# A nanobody against a Microviridae nonstructural protein, mutation by mutation

The target is a nonstructural protein from Microviridae sp., the tailless phages with small single-stranded DNA genomes; the chain shown may be one domain of it. The binder is a nanobody, a single antibody domain that meets its target mainly through three loops, CDR1 to CDR3. Both chains are numbered sequentially from the first residue shown, so the nanobody numbers do not follow an antibody scheme.

Target sequence: MVLNAYSIYDVKAANYRTPFFCSTNGMATRMFSDLAADQQSIVFKHPDDFKLYFIGTFDDYSGELDRVNVPEFLATASDFMAKA

Starting nanobody: EVQLLESGGGLVQAGDSLRLSCAASGRTSIIYAMGWFRQAPGKEREFVAAIELSSGSTYYADSVKGRFTISRDNAKNTVYLQMNSLKPEDTAIYYCAAEHLLLAFDPRDQDNYMYWGQGTQVTVSS

Modelled complex:
């Protein structure tokens, strides 16, 4: 099975967090939105500083990891904060 | 939300062993790693040990290597710290902490941990 790999970029720390895997961009975006809604989260406190990227794929049968040439931007956490 | 509950602290003699437990509850599926930090009076909180729950990879502070062992029971969402050959300098409040899957980074850095327990006292008398 081929899984999508994602990472959250922290603008202030200037680093990508440890990659995580989901089956679809929609699932990854929902997980990121849930994190942004958690009031204990640094993402909730500083939503403009955290950005979700798609970075490649992993095949759990072959063990093959394929990166994209450039991380593909999906969302900034502040995109989820505008609803009242 | 994730809640962490430490147990197993107490008063022991130098050379004794003690086992700490940290049970996670709530939305435990988002936990990437769990760790132990300690703070002695008048000192900054310091890293002790951490374990990545999926891989089982472990990390130890130099001061505890060979004496302390971190382990996990994923079915119970619990991590353990086995502390052997305890010394008076191990006296501290021991805190359990958890890294969120999406924010995981260096598990030795306390700033990467989102969830914290209340702490359990360990006192080692000579």
């Amino acid at each position: 099975m081929v899984l999508n790999a994602y990472s959250i970029y922290d603008v202030k720390a200037a680093n990508y967090r440890t990659p995580f895997f989901c089956s679809t961009n929609g699932m990854a975006t929902r997980m990121f939105s849930d994190l942004a809604a958690d009031q204990q989260s640094i993402v909730f406190k500083h939503p403009d500083d955290f950005k979700l990227y798609f970075i490649g794929t992993f095949d759990d049968y072959s063990g093959e990891l394929d990166r994209v040439n450039v991380p593909e931007f999906l969302a900034t956490a502040s995109d989820f904060m505008a609803k009242a | 939300e994730v809640q962490l509950l430490e147990s197993g602290g107490g008063l022991v003699q130098a050379g004794d062993s003690l086992r700490l437990s940290c049970a996670a509850s709530g939305r435990t599926s988002i936990i990437y790693a769990m760790g132990w930090f300690r703070q002695a009076p008048g000192k900054e909180r310091e890293f002790v040990a951490a374990i990545e729950l999926s891989s089982g990879s472990t990390y130890y502070a130099d001061s505890v290597k060979g004496r302390f062992t971190i382990s996990r029971d994923n079915a119970k969402n619990t991590v353990y710290l086995q502390m052997n050959s305890l010394k008076p300098e191990d006296t501290a409040i021991y805190y359990c902490a958890a890294e969120h899957l999406l924010l995981a980074f260096d598990p030795r850095d306390q700033d990467n941990y989102m969830y914290w327990g209340q702490g359990t006292q360990v006192t080692v008398s000579s």

The site on the target combines a greasy surface with a polar rim. Ile8, Phe20, Met31, Phe32, Leu35, Ile42, Val43 and Phe50 supply the hydrophobic part. Around them lie Asn15, Arg17, Thr18, Asp38, Gln40 and Ser41, with a positive charge at Arg17 and a negative one at Asp38.

In the starting design, CDR3 does most of the work. The nanobody's Leu102 sits among the target's Ile8, Phe20, Met31, Phe32 and Leu35, with Leu101 against Phe20, and His100 and Leu103 against Leu35. Leu103 also reaches Val43 and hydrogen-bonds to Arg17 through its backbone, while Ala104 makes backbone hydrogen bonds to Thr18. Asn112 hydrogen-bonds to Arg17, and Tyr115 to Asp38. From CDR1, Tyr32 rests on Thr18. One blemish is the nanobody's Glu1, which lies near Asp38 and shares its negative charge.

The structures are computed models, and the verdicts on binding reflect how good each predicted interface looks; no experiment stands behind either.

## 1. p.Phe105Gly and p.Met114Leu

This design changes two CDR3 residues, p.Phe105Gly and p.Met114Leu. Predicted affinity is lower than for the starting design, which remains the best design so far. Phe105 lies against the target's Asn15 and Arg17; Gly105 makes only marginal contact with Thr18. Met114 touches Leu35, Asp38 and Ser41, of which Leu114 keeps only Ser41. Leu101 gains a contact with Met31. The likeliest reason for the loss is that glycine has no side chain to cover Arg17, but the two mutations are not separated here.

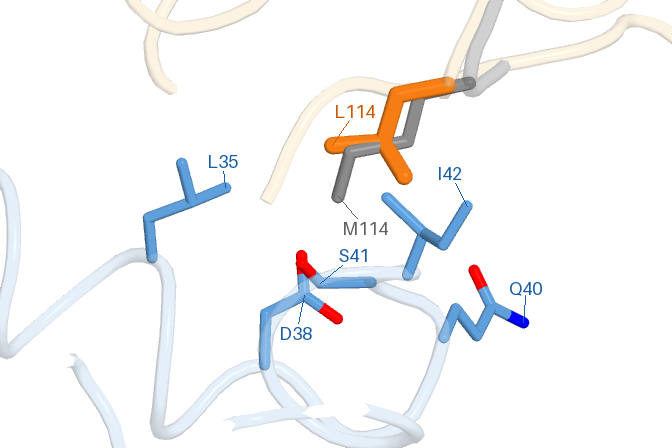
Close-up of p.Met114Leu, with the old side chain in gray, the new one in orange and the target's Leu35, Asp38, Gln40, Ser41 and Ile42 in blue. These views use one predicted model apiece and draw its polar contacts as dashes; the discussion ignores those that don't recur across predictions.

## 2. p.Leu103Val

The next design carries a single mutation in the middle of CDR3, p.Leu103Val. Predicted binding is weaker, so the mutation is dropped. Leu103 contacts the target's Leu35 and Val43 and hydrogen-bonds to Arg17 through its backbone. Val103 keeps Leu35 but loses both Val43 and the hydrogen bond. Valine is just as greasy as leucine but shorter, which probably leaves it unable to cover the same surface.

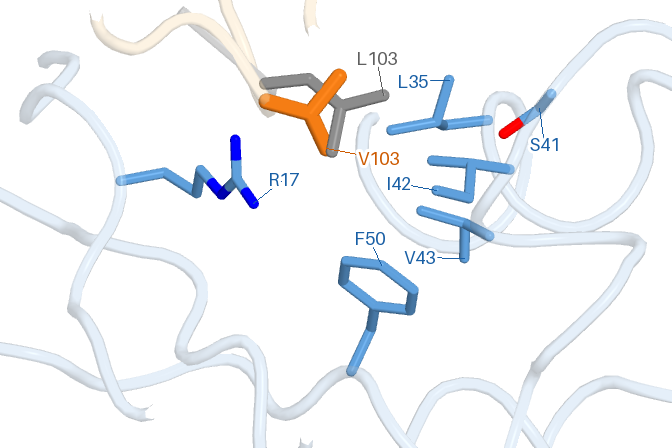
Close-up of p.Leu103Val, with the target's Arg17, Leu35, Ser41, Ile42, Val43 and Phe50.

## 3. p.Asp111Ser

Here the mutation is p.Asp111Ser, late in CDR3. Predicted affinity is essentially unchanged, and the starting design stays in place. Asp111 has no lasting contact with the target in this design, and neither does Ser111. Swapping a charged side chain for a small neutral one therefore alters little at the interface, which fits the flat result.

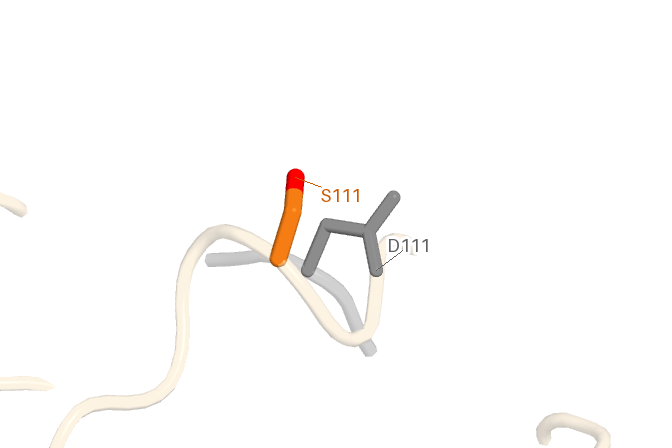
Close-up of p.Asp111Ser, where no target residue is near enough to be drawn.

## 4. p.Tyr32Gln and p.Asn112Trp

This design pairs a CDR1 mutation, p.Tyr32Gln, with a CDR3 mutation, p.Asn112Trp. Together they are expected to reduce affinity, and neither is kept. Tyr32 rests on the target's Thr18, a contact that Gln32 does not hold. Asn112 hydrogen-bonds to Arg17; Trp112 gives that up and lies against Ala13 and Arg17 instead. Tyr115 also picks up Gln40. The new contacts evidently do not make up for the old ones, perhaps because a large aromatic ring replaces a compact polar partner for Arg17. How much each mutation costs cannot be told from the pair.

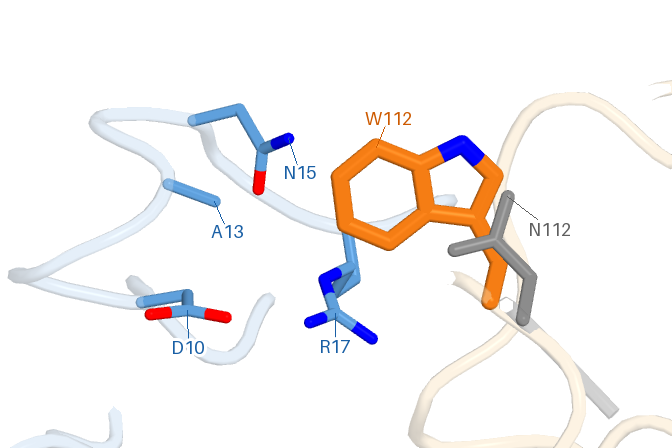
Close-up of p.Asn112Trp, with the target's Asp10, Ala13, Asn15 and Arg17.

## 5. p.Arg27His and p.Tyr115Glu

Two mutations come together again: p.Arg27His in CDR1 and p.Tyr115Glu at the end of CDR3. Predicted affinity falls sharply, and the starting design is still the best design so far. Arg27 only grazes the target's Asp34, whereas Tyr115 hydrogen-bonds to Asp38. With both replaced, the model no longer places the nanobody reliably, so there are no new contacts to interpret. A plausible contributor is charge, since Glu115 would bring a second negative group towards Asp38. The share due to His27 remains open.

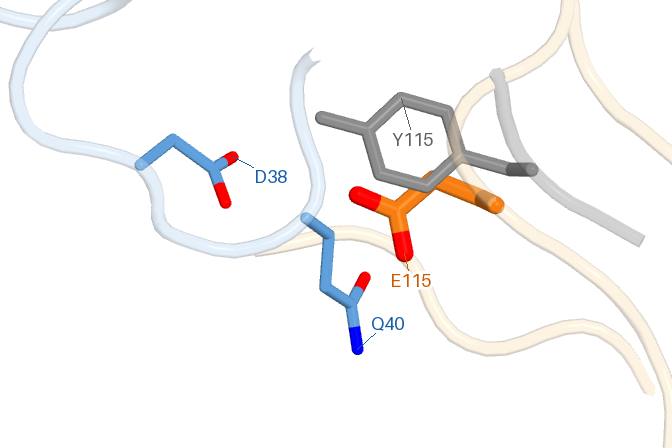
Close-up of p.Tyr115Glu, with the target's Asp38 and Gln40.

## 6. p.Leu101Val and p.Tyr115His

Both mutations in this design are in CDR3: p.Leu101Val and p.Tyr115His. The pair is predicted to diminish binding and is not carried forward. Leu101 sits against the target's Phe20, while Val101 has only a glancing contact with Thr18. Tyr115 loses its hydrogen bond to Asp38, and His115 just brushes Gln40. The neighbouring Leu102 also lets go of Phe32. The shorter valine probably reaches the aromatic patch less well, though the result belongs to the pair.

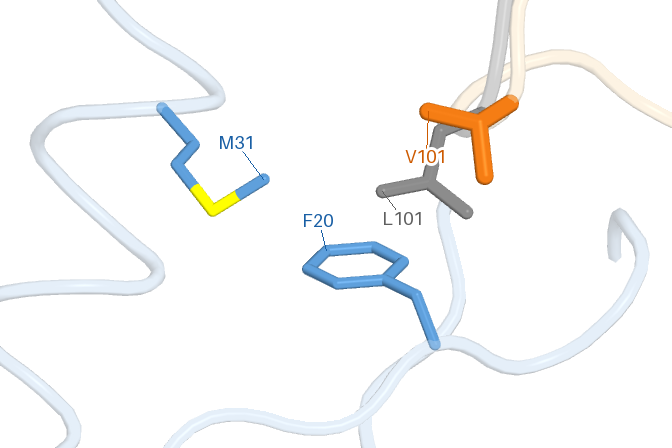
Close-up of p.Leu101Val, with the target's Phe20 and Met31.

## 7. p.Ser29Phe and p.Met114Thr

This design joins p.Ser29Phe in CDR1 to p.Met114Thr in CDR3. Predicted affinity is higher, and with both mutations on board it becomes the best design so far. Position 29 has no lasting contact with the target as either serine or phenylalanine. Met114 touches Leu35, Asp38 and Ser41; Thr114 trades these for Gln40 and Ser41, and Tyr115 now reaches Gln40 as well. A small polar side chain may suit this polar rim better than a long greasy one. Even so, the gain belongs to the pair, and the contacts do not show what Phe29 adds.

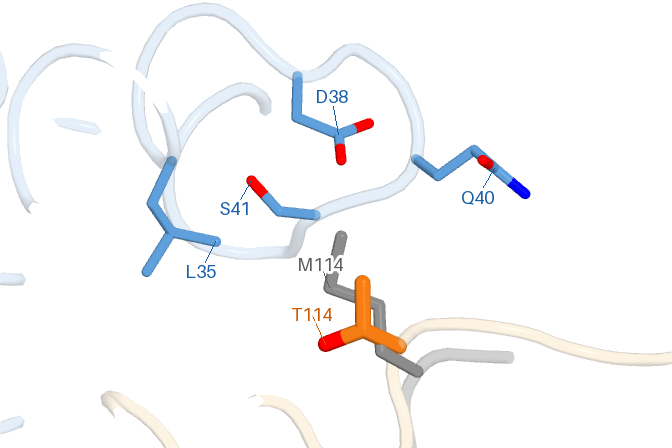
Close-up of p.Met114Thr, with the target's Leu35, Asp38, Gln40 and Ser41.

## 8. p.Phe105Leu

Position 105 comes up again, this time alone, as p.Phe105Leu. The mutation is predicted to boost binding and is kept, giving a new best design so far. Phe105 covers the target's Asn15 and Arg17; Leu105 keeps Arg17 and lets Asn15 go. On contacts alone this looks like a small loss, so they do not explain the improvement. What they do show is that a mid-sized greasy side chain is enough to hold the contact with Arg17.

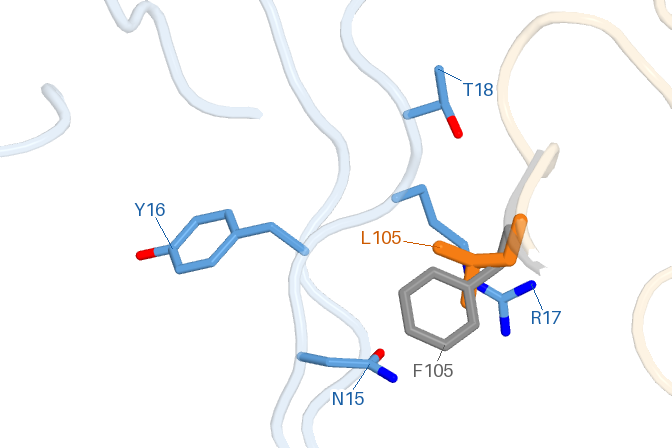
Close-up of p.Phe105Leu, with the target's Asn15, Tyr16, Arg17 and Thr18.

## 9. p.Tyr115Pro

The mutation here is p.Tyr115Pro, at the end of CDR3. Predicted binding is stronger, and proline is carried forward in the best design so far. Tyr115 hydrogen-bonds to the target's Asp38 and lies against Asp38 and Gln40; Pro115 has only slight contact with Gln40. The gains appear next door. Thr114 now hydrogen-bonds to Asp38, Asp111 touches Ile42, and Leu103 exchanges Phe50 for Ile42. One reading is that removing the bulky tyrosine leaves Asp38 free for the smaller Thr114.

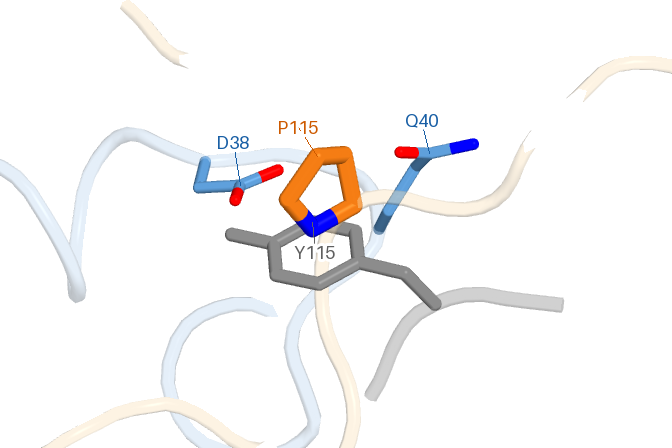
Close-up of p.Tyr115Pro, with the target's Asp38 and Gln40.

## 10. p.Thr114Arg

This design tests p.Thr114Arg, opposite the target's Asp38. Predicted affinity falls by a large margin, and threonine stays. In the best design so far, Thr114 hydrogen-bonds to Asp38 and touches Asp38, Gln40 and Ser41. Arg114 does form a salt bridge with Asp38, the attraction its charge would suggest, but it loses Gln40 and Ser41. Arginine is much longer than threonine, and its size may cost more here than its charge returns.

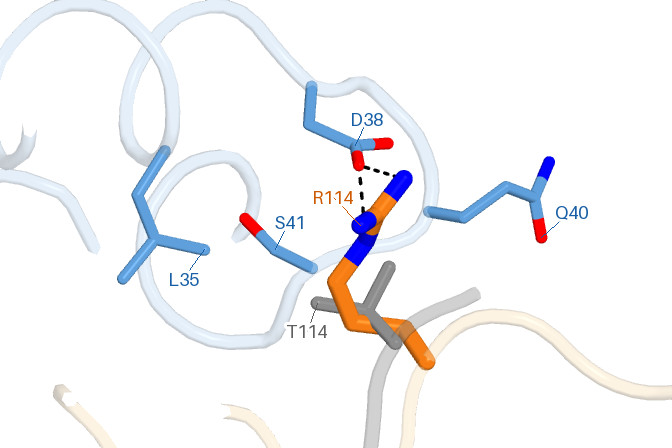
Close-up of p.Thr114Arg, with the target's Leu35, Asp38, Gln40 and Ser41.

## 11. p.Thr114Pro

At the same position, the mutation is now p.Thr114Pro. It is expected to reduce affinity greatly, so the best design so far is unchanged. Pro114 still touches the target's Gln40 and Ser41 but has lost Asp38 altogether. Farther off, Tyr32 in CDR1 no longer rests on Thr18. Proline is compact, but its side chain cannot hydrogen-bond, which probably matters beside a charged aspartate.

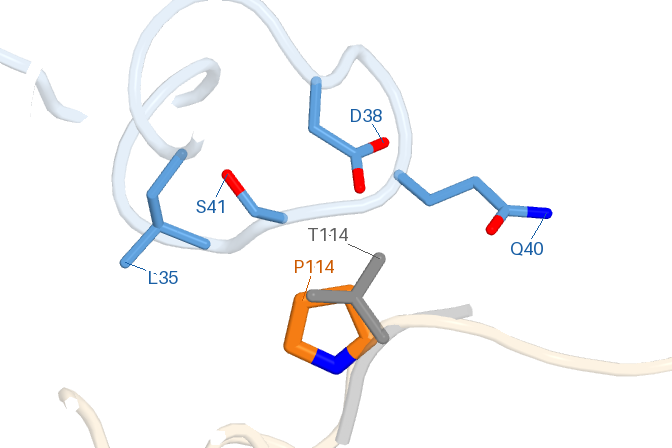
Close-up of p.Thr114Pro, with the target's Leu35, Asp38, Gln40 and Ser41.

## 12. p.Leu102Ile

The mutation moves to the centre of the greasy contact with p.Leu102Ile. Predicted binding is much weaker, and leucine is retained. Leu102 sits among the target's Ile8, Phe20, Met31, Phe32 and Leu35, and Ile102 keeps all of them except Phe32. The two side chains have the same size and greasiness and differ only in where they branch, so shape is the likely issue. Still, one lost contact seems a thin explanation for so large a drop.

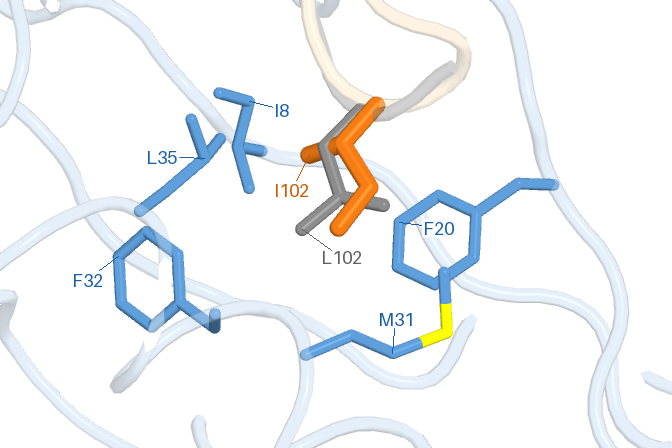
Close-up of p.Leu102Ile, with the target's Ile8, Phe20, Met31, Phe32 and Leu35.

## 13. p.Leu103Asn

Position 103 returns as p.Leu103Asn. Predicted affinity is far lower, and the mutation is rejected. Leu103 lies against the target's Leu35 and Ile42, with its backbone hydrogen-bonded to Arg17. With Asn103 the model gives no trustworthy placement, so its contacts cannot be read. Asparagine is polar where the target offers greasy side chains, and that mismatch is the probable cause.

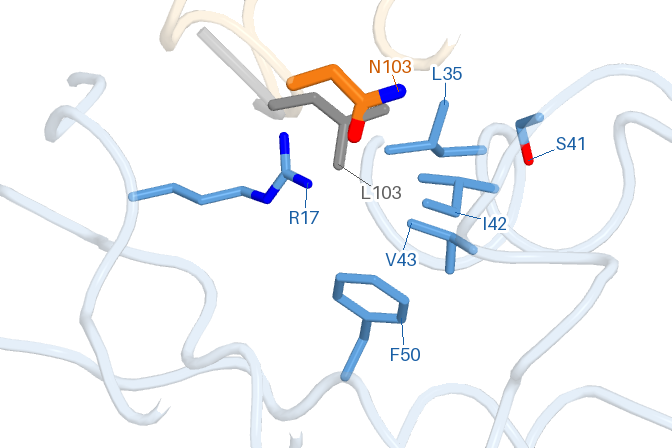
Close-up of p.Leu103Asn, with the target's Arg17, Leu35, Ser41, Ile42, Val43 and Phe50.

## 14. p.Thr114Asn

This design carries p.Thr114Asn, exchanging one small polar side chain for another. Predicted binding is far weaker, and Thr114 remains in the best design so far. Asn114 still hydrogen-bonds to the target's Asp38 but gives up the closer contacts with Asp38, Gln40 and Ser41. Asp111 also loses Ile42. The hydrogen bond alone is evidently not enough; asparagine lacks threonine's methyl group, which may help to fill this spot.

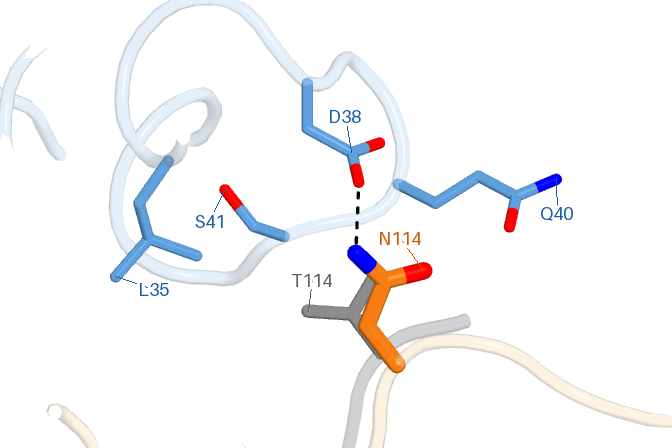
Close-up of p.Thr114Asn, with the target's Leu35, Asp38, Gln40 and Ser41.

## 15. p.Leu103Phe and p.Asp111Thr

Two CDR3 mutations are combined, p.Leu103Phe and p.Asp111Thr. The pair is predicted to diminish binding severely, and neither is adopted. Phe103 spreads over the target's Arg17, Ile42, Val43 and Phe50, more residues than Leu103 touches, yet it loses Leu35 and the backbone hydrogen bond to Arg17. Thr111 does not keep Asp111's contact with Ile42, and Thr114 no longer lies against Asp38. The larger ring may disturb the fit around it, but the two mutations cannot be told apart.

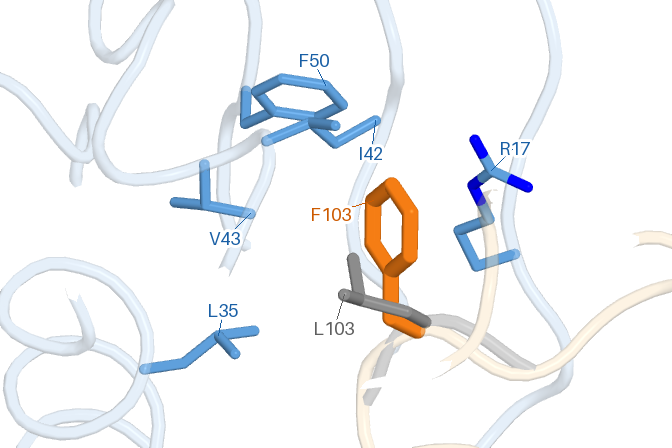
Close-up of p.Leu103Phe, with the target's Arg17, Leu35, Ile42, Val43 and Phe50.

## 16. p.Thr114His

Here the mutation is p.Thr114His. Predicted affinity drops steeply, and the best design so far stands. His114 keeps the hydrogen bond to the target's Asp38 and the contacts with Asp38 and Gln40, losing only Ser41. That is a modest change for so large a fall, and the contacts do not fully account for it. The imidazole ring is bulkier than threonine's side chain, so crowding is one possibility.

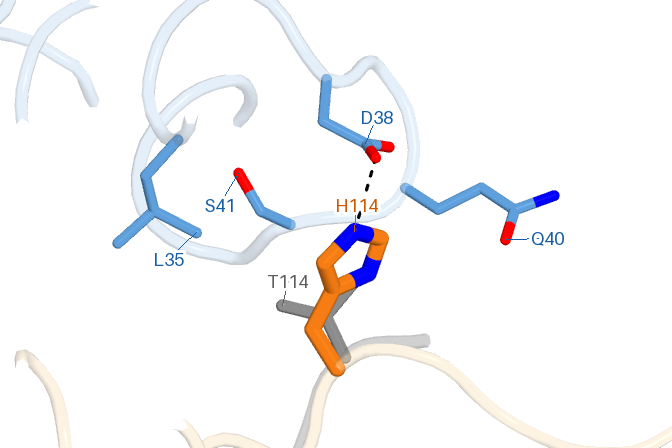
Close-up of p.Thr114His, with the target's Leu35, Asp38, Gln40 and Ser41.

## 17. p.Thr114Met

The mutation p.Thr114Met puts the starting residue back at position 114, now alongside Phe29, Leu105 and Pro115. It is expected to reduce affinity strongly, so threonine is kept. Met114 touches the target's Asp38 and Ser41 but loses Gln40 and the hydrogen bond to Asp38. Methionine is long and greasy and cannot take threonine's polar role beside the aspartate, which probably explains at least part of the loss.

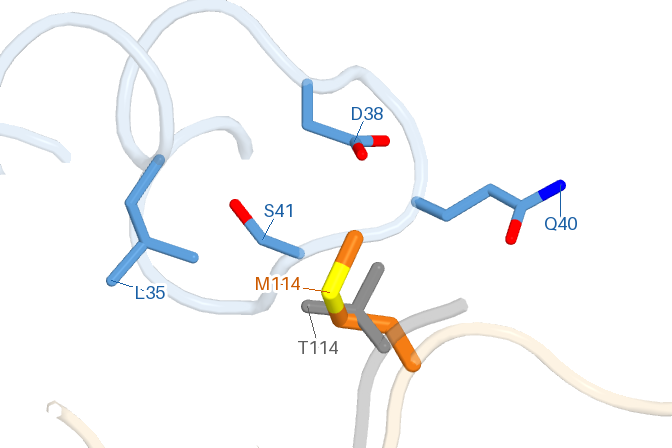
Close-up of p.Thr114Met, with the target's Leu35, Asp38, Gln40 and Ser41.

## 18. p.Tyr32Phe

In CDR1, the mutation is p.Tyr32Phe, which removes only a hydroxyl group. Predicted affinity barely moves, and the best design so far keeps its tyrosine. Both Tyr32 and Phe32 rest on the target's Thr18. The aromatic ring seems to provide what this contact needs, with the hydroxyl adding little.

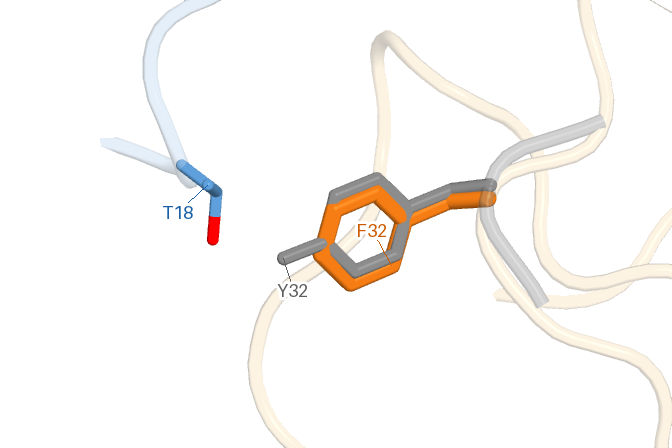
Close-up of p.Tyr32Phe, with the target's Thr18.

## 19. p.Leu102Trp

This design places the largest natural side chain at the centre of CDR3, p.Leu102Trp. Predicted binding is drastically weaker, and Leu102 stays. Leucine is surrounded by the target's Ile8, Phe20, Met31, Phe32 and Leu35. With Trp102 the model cannot settle on a dependable arrangement, so no contacts can be credited to it. Tryptophan is greasy enough for these neighbours, but it is probably too big for the space leucine occupies.

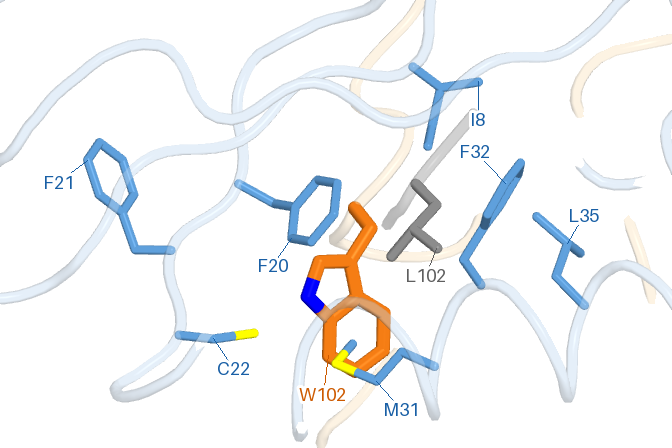
Close-up of p.Leu102Trp, laid onto the earlier design's pose, with the target's Ile8, Phe20, Phe21, Cys22, Met31, Phe32 and Leu35.

## The final design

The overall best is the design reached with p.Tyr115Pro. It differs from the start by p.Ser29Phe, p.Phe105Leu, p.Met114Thr and p.Tyr115Pro, and its predicted affinity is far higher than that of the starting design.

Final nanobody: EVQLLESGGGLVQAGDSLRLSCAASGRTFIIYAMGWFRQAPGKEREFVAAIELSSGSTYYADSVKGRFTISRDNAKNTVYLQMNSLKPEDTAIYYCAAEHLLLALDPRDQDNYTPWGQGTQVTVSS

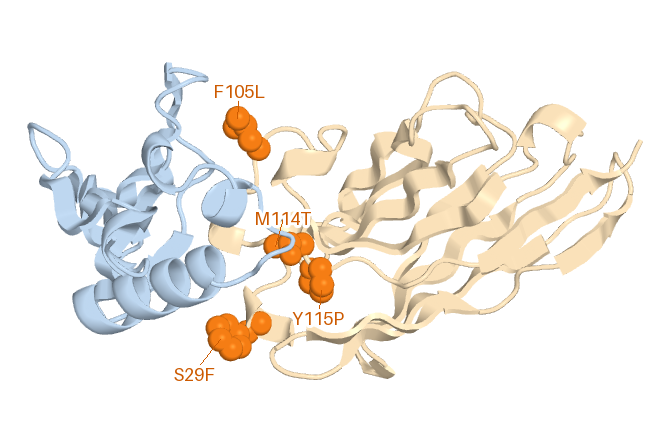
The whole final complex, with the target in pale blue, the nanobody in pale orange and the side chains that differ from the start as orange spheres.

## What this target wants from a binder

The predictions favor a CDR3 that fills the target's greasy surface with leucines of the right shape. Position 102 is the centre: leucine meets Ile8, Phe20, Met31, Phe32 and Leu35, and both isoleucine and tryptophan are predicted to be much worse. Position 103 also favors leucine. Valine falls short and asparagine fares badly, as does phenylalanine, though that was tried only together with a change at 111. Leucine at 101 looks useful against Phe20, with the same caution, because valine there came paired with another mutation.

Beside Asp38, Gln40 and Ser41, position 114 favors threonine, small and able to hydrogen-bond. Arginine, proline, asparagine, histidine and methionine are all predicted to be far worse once proline is at 115, so neither a matching charge nor a hydrogen bond is sufficient by itself. At 115, proline is preferred to tyrosine, and a negative charge facing Asp38 is best avoided.

Near Arg17, leucine at 105 is favored over phenylalanine, while glycine, tested only in a pair, looks too small. Asn112 supplies a hydrogen bond to Arg17 that seems worth keeping, though its one replacement was also part of a pair. At position 32 an aromatic ring over Thr18 serves, with or without the hydroxyl. The value of Phe29 is unresolved: it arrived with Thr114 and has no lasting contact of its own.